Tuning a nanobody against RusA

The target is the crossover junction endodeoxyribonuclease RusA: MKQRFEIPYKPDSMNTHWRIAKNGGQYLSKAGREFRDNVQNYIKLYKYKTYEKSVKVKLDLYFADKRTRDLDNYFKGILDSFKGFLYVDDKQIDKIEATKHIGAGKNYFIIEVEELQ

The starting binder is a nanobody: QWQLVESGGGLVQAGGSLRLSCTASGFTFDILAMGWYRQTAGNEREWVAFIGELGIPNYADSVEGRFTISRDNAKNTVYLQMNSLKPEDTAVYYCAAFALSGRTRRNSLYWGQGTPVTVSS

Co-folded model of the target and the binder:
């Protein structure tokens, strides 16, 4: 079983998604909360299924400009935003595939979630 | 001031077809997705189909294979081609648009007035 969604929001980097507290802990920033809320409100427009077993997540990240970007900076913010929507807990994610697409003229991403068993 | 103007509803015999359209105007911001809900008397609105800005559709199980949603972004218009209609498709069909609210960052769902569809047996 597989679900595929195009998300019309710029992928949020961990550098902007989280704040680092004085004690070293992490909190969602204002930008991180806005990204999560936008993504979650968007997915609610569609009939989605919450997978409860092992999943693979495939990400295709599209960036309008051609700036150099570290792909792994985008995983945590995106995957956390779909917890309780496409899967119960991100501990279910046993496999990730990801591709960066710079110079795409538009900021968005595609998430595909597939049950592995 | 924004508008969602629906057309194409009416009375049709079972097995027949209708095409609904909905044109959005007066929005000063991007419409991220458009689609259709339907409602029968005494029930909540049922999600039917939505299509995002990039043209990828999504359908309720009850209509998949019979209904086709499409979008003309240049005209801000969404279409619902309804084929092989059944009496249980009888409902008021509401156009919906998902867009930013005014000048804020908050996304909202905007509704049309509804267009009635009756499928006789």

Residues are numbered sequentially along each chain, not by an antibody scheme. The site on the target spans a helix bearing Tyr42 and Leu45, strands bearing Arg4, Phe5, Glu6 and Tyr108, and the loop residues Pro8, Tyr9, Tyr46, Lys47 and Lys106. Every structure and effect on binding here comes from computation, not experiment. Each trial mutates the parent sequence, meaning the best design so far.

1. L100F enlarges the binder's CDR3 residue Leu100, which has no stable contact with the target. Is predicted binding increased, decreased or unchanged? Essentially unchanged. Phe100 finds no lasting partner either, which may explain why. The salt bridge from binder Arg105 to target Glu34 disappears at no evident cost, and the parent sequence stays.

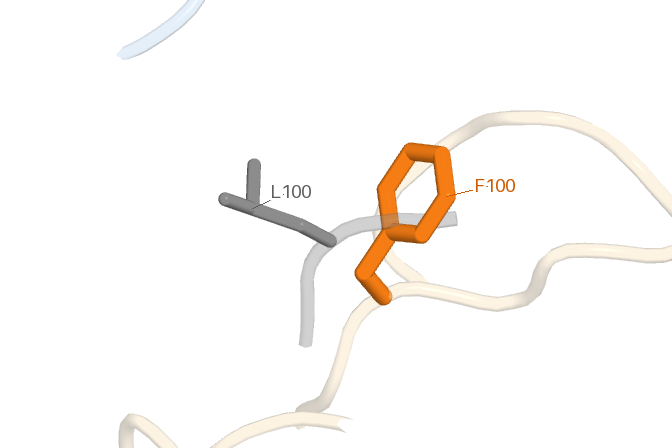
L100F, with the old side chain gray and the new one orange; target residues, blue in other close-ups, are too distant to be drawn. Throughout, dashed lines are the polar contacts of just the one model drawn; the discussion ignores those that don't recur across predictions.

2. E53I replaces the binder's Glu53, in CDR2, which forms a salt bridge with target Lys106. What is your verdict on predicted binding: tighter, looser or the same? Looser. The variant cannot be placed reliably on the target. Isoleucine removes the charge and adds a branch near the backbone, and either change could unsettle the loop.

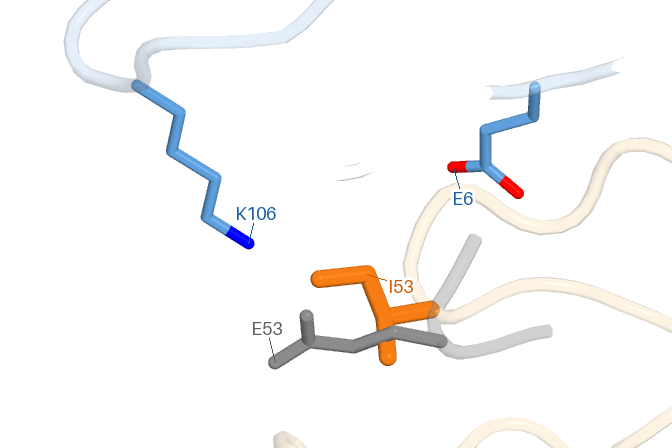
E53I with target Glu6 and Lys106.

3. The binder's Leu32, in CDR1, rests against target Pro8 and Tyr9. Suppose L32F is swapped in: would that be an upgrade? No, a predicted downgrade. No dependable binding position emerges, so it is only an inference that the rigid ring is too bulky for this spot.

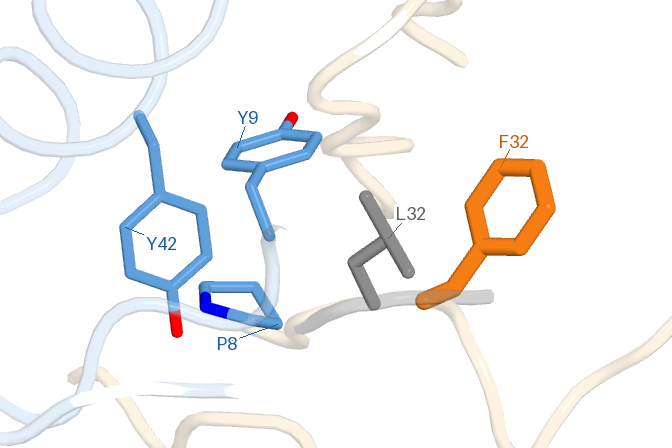
L32F laid onto the earlier design's pose, with target Pro8, Tyr9 and Tyr42.

4. The binder's Ala33, also in CDR1, only grazes target Tyr42, Leu45 and Tyr46. Would the nanobody be expected to bind better or worse after A33L? Better. Leu33 packs against both tyrosines, probably filling hydrophobic space that alanine leaves open. Binder Ile56 also gains contact with target Arg4 and Ile110, although binder Glu53 now lies near the like-charged target Glu6. Binder Leu32 loses target Tyr9, and binder Trp47 loses its hydrogen bond to the backbone of target Leu45. A33L is carried forward.

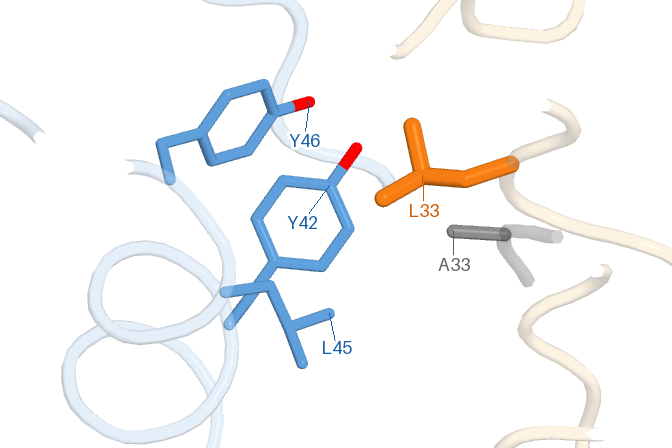
A33L with target Tyr42, Leu45 and Tyr46.

5. F98L shrinks the binder's Phe98, a CDR3 residue lying against Tyr42 and Leu45 on the target helix. Does the variant retain, exceed or fall short of the parent sequence's modelled binding? It falls short. Its placement is uncertain, but leucine may be unable to cover the helix as a broad, flat ring does.

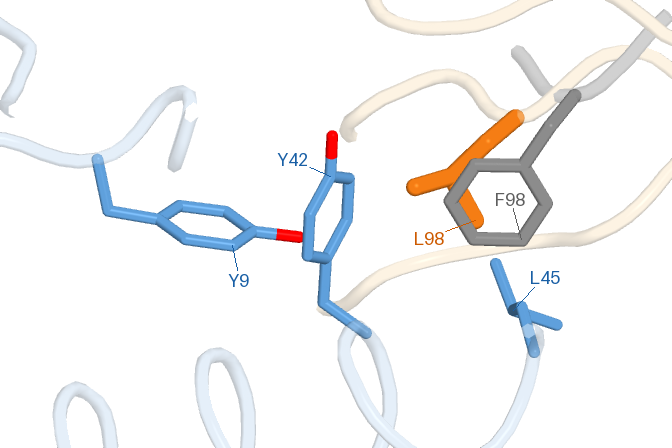
F98L with target Tyr9, Tyr42 and Leu45.

6. E53I returns, now alongside Leu33. Binder Glu53 pairs with target Lys106 and makes a backbone hydrogen bond to target Glu6, whose negative charge sits near its own. Can you tell whether the mutation improves or worsens predicted binding? It worsens it greatly, leaving no trustworthy model of the complex. Any relief from charge repulsion is apparently outweighed by what glutamate contributes.

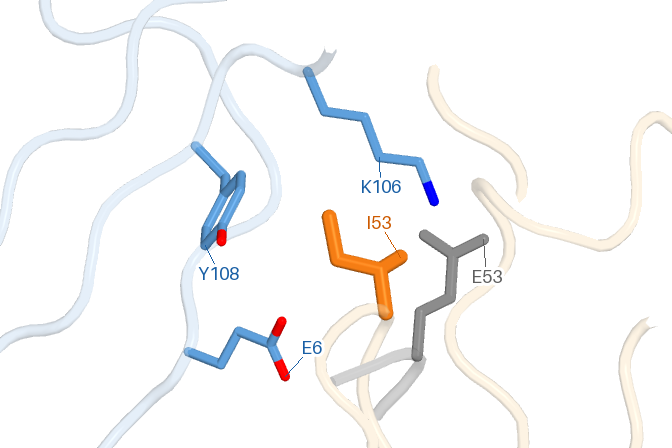
E53I with target Glu6, Lys106 and Tyr108.

7. E53G removes that same binder side chain from beside target Glu6 and Lys106. Is computed binding increased, decreased or unchanged? Sharply decreased, again without a reliable placement. Since glycine also fares badly, isoleucine's bulk cannot be the whole story. Glutamate may help hold CDR2 in a suitable shape.

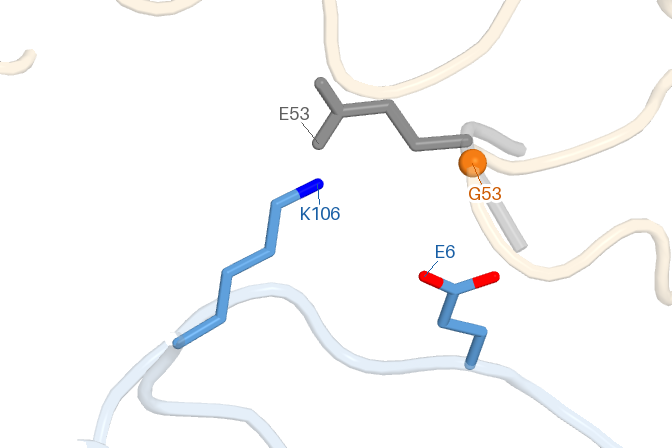
E53G with target Glu6 and Lys106.

8. I56H changes the binder's Ile56, in CDR2, which leans on target Arg4 and Ile110. Should binding be tighter, looser or the same? Looser, by prediction. The new contacts cannot be read with confidence, but a polar ring plausibly makes a poorer partner for isoleucine and the hydrocarbon stretch of arginine.

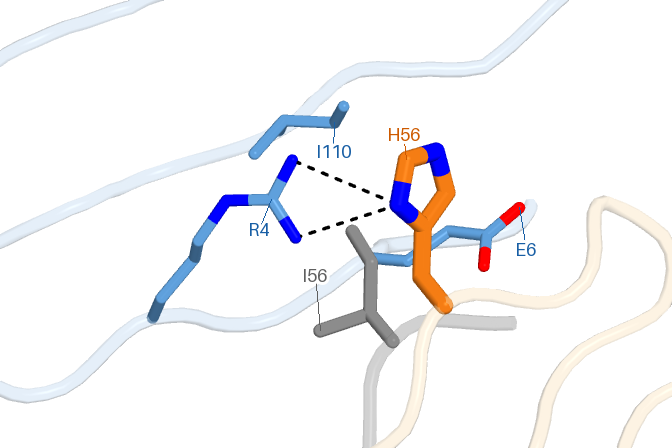
I56H with target Arg4, Glu6 and Ile110.

9. Suppose F98I replaces the binder ring that covers target Tyr42 and Leu45. Is that an upgrade for modelled binding? No, a downgrade, and where the variant sits is unclear. With leucine and isoleucine both falling behind, hydrophobicity alone seems insufficient here, and the ring's size or shape probably matters.

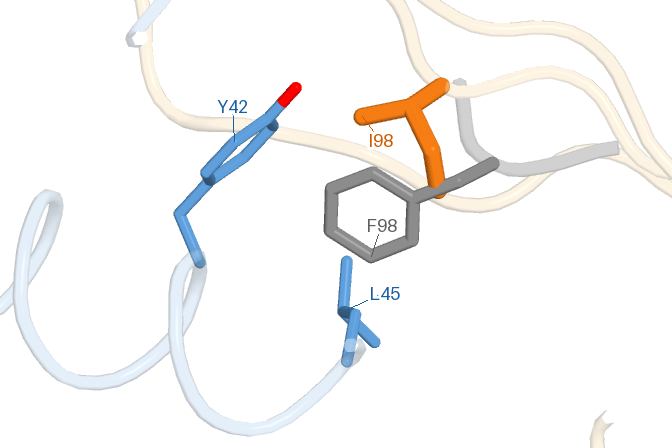
F98I with target Tyr42 and Leu45.

10. The binder's Phe50, in CDR2, contacts target Leu45 and Tyr46. Would predicted binding be better or worse after F50L? Neither, it should be similar. Leu50 keeps both partners, and binder Tyr37 gains a hydrogen bond to the backbone of target Leu45. An aromatic ring appears optional at this position, but the parent sequence keeps Phe50.

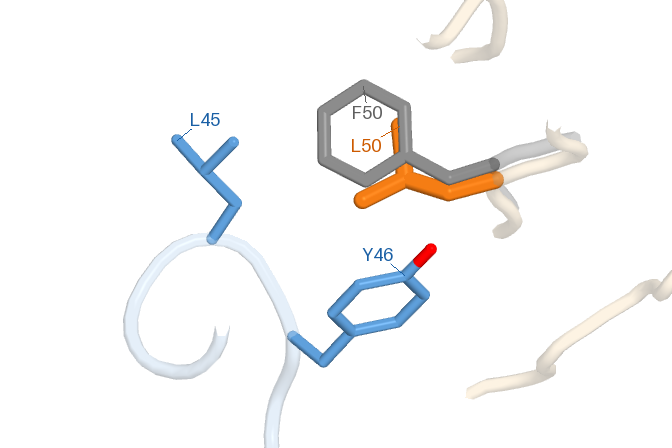
F50L with target Leu45 and Tyr46.

11. G52S adds a small side chain to the binder's Gly52, a CDR2 residue that just brushes target Glu6. Does the variant retain, exceed or fall short of the parent sequence's predicted binding? It falls far short. There is no convincing bound arrangement to explain the loss. Serine may lack room, or the loop may need backbone angles that glycine adopts more easily.

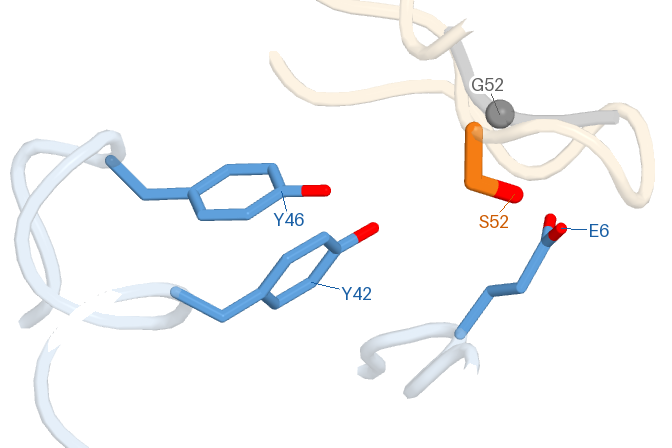
G52S laid onto the earlier design's pose, with target Glu6, Tyr42 and Tyr46.

12. The binder's Leu54, in CDR2, sits against target Glu6 and Tyr108 and makes a backbone hydrogen bond to Glu6. Can you tell whether L54F improves or worsens computed binding? It improves it greatly. Phe54 keeps those contacts and also reaches target Lys106. Binder Gly55 and Ile56 gain backbone hydrogen bonds to target Glu6, and binder Glu53 no longer holds its charge close to that residue. The larger ring probably seats the whole loop more snugly along the target strand. L54F joins A33L in the parent sequence.

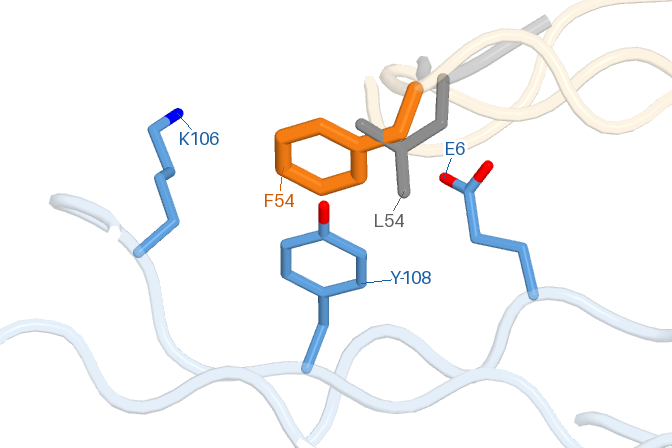
L54F with target Glu6, Lys106 and Tyr108.

13. F54W further enlarges the binder ring now touching target Glu6, Lys106 and Tyr108. Is predicted binding increased, decreased or unchanged? About unchanged. Trp54 preserves the packing and the backbone hydrogen bond and extends to target Pro8. Phenylalanine seems to cover most of the useful surface already, and it stays.

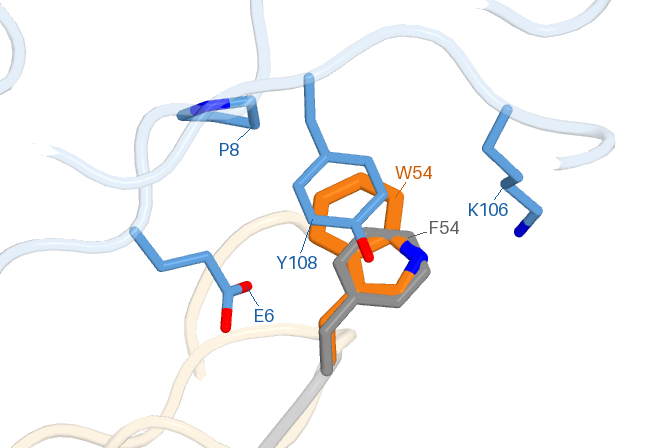
F54W with target Glu6, Pro8, Lys106 and Tyr108.

14. I56L moves the branch point of binder Ile56, which contacts target Arg4, Glu6 and Ile110. Is your verdict tighter, looser or the same? Tighter, as modelled. Leu56 trades target Ile110 for Phe5, keeping its other partners and the backbone hydrogen bond to Glu6. Binder Leu32 regains target Tyr9, while binder Trp47, Asn58 and Asp61 lose contacts with target Tyr46, Phe5 and Lys49, respectively. Leucine's shape may suit the strand better, though these mixed changes leave the cause uncertain. I56L is carried forward.

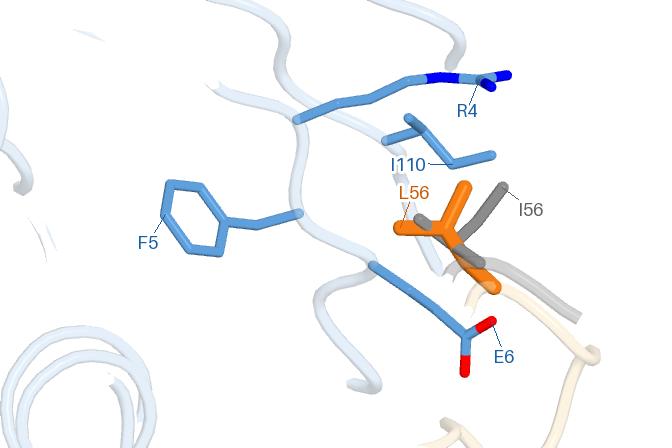
I56L with target Arg4, Phe5, Glu6 and Ile110.

15. In this parent sequence, binder Glu53 shows only a backbone hydrogen bond to target Glu6, with no salt bridge. Suppose E53I is swapped in now: is it an upgrade? No, a large predicted downgrade. Ile53 keeps the hydrogen bond, but binder Leu32 loses target Pro8 and Tyr9. Binder Asp61 regains its salt bridge to target Lys49 and binder Leu100 meets target Tyr42, without making up the difference. Glutamate's value thus seems to go beyond pairing with Lys106, perhaps to positioning the binder's loops.

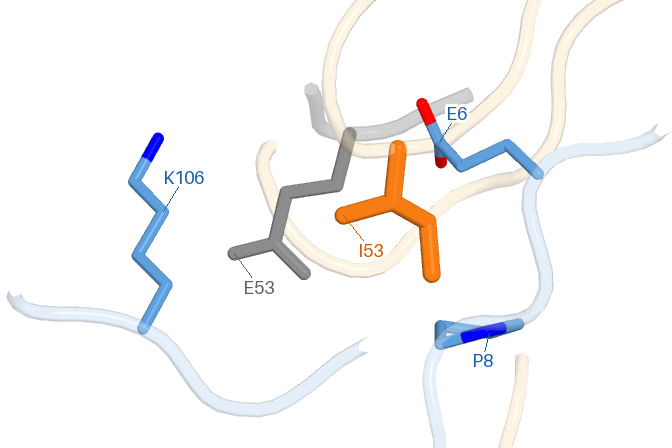
E53I with target Glu6, Pro8 and Lys106.

16. F98R puts a long, positively charged side chain where binder Phe98 meets target Tyr42 and Leu45. Would modelled binding be better or worse? Worse, apparently. Arg98 holds on to Leu45 but loses Tyr42. As with leucine and isoleucine, the likely cost is the missing aromatic ring, and Phe98 stays.

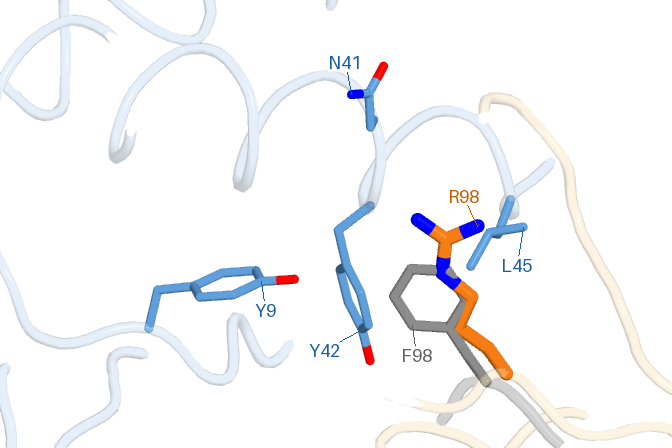
F98R with target Tyr9, Asn41, Tyr42 and Leu45.

The best design overall is A33L+L54F+I56L, which has a confidently modelled interface and is predicted to bind far better than the starting nanobody: QWQLVESGGGLVQAGGSLRLSCTASGFTFDILLMGWYRQTAGNEREWVAFIGEFGLPNYADSVEGRFTISRDNAKNTVYLQMNSLKPEDTAVYYCAAFALSGRTRRNSLYWGQGTPVTVSS

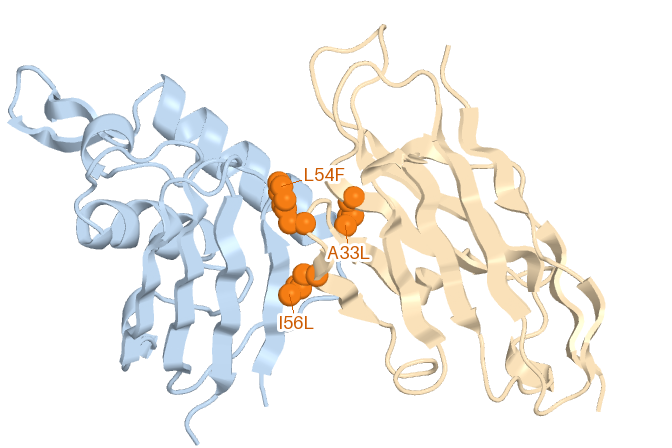
The final complex, with the target pale blue, the binder pale orange and the side chains changed by A33L+L54F+I56L as orange spheres.

The predictions favor a binder that covers both the helix and the neighboring strands of this target. Around target Tyr42, Leu45 and Tyr46, they favor hydrophobic binder residues: leucine over alanine at 33, phenylalanine at 98, and either phenylalanine or leucine at 50. Beside target Pro8 and Tyr9, they prefer leucine to phenylalanine at binder position 32.

Along the strands, they favor a CDR2 whose backbone hydrogen-bonds to target Glu6, with glycine at 52, glutamate at 53, an aromatic ring at 54 and leucine at 56. Tryptophan at 54 offers no clear advantage over phenylalanine. The binder changes they argue against are serine at 52, isoleucine or glycine at 53, histidine at 56, and leucine, isoleucine or arginine at 98. Gly52 and Glu53 deserve particular care, since their direct contacts look modest but replacing them brings the largest predicted losses.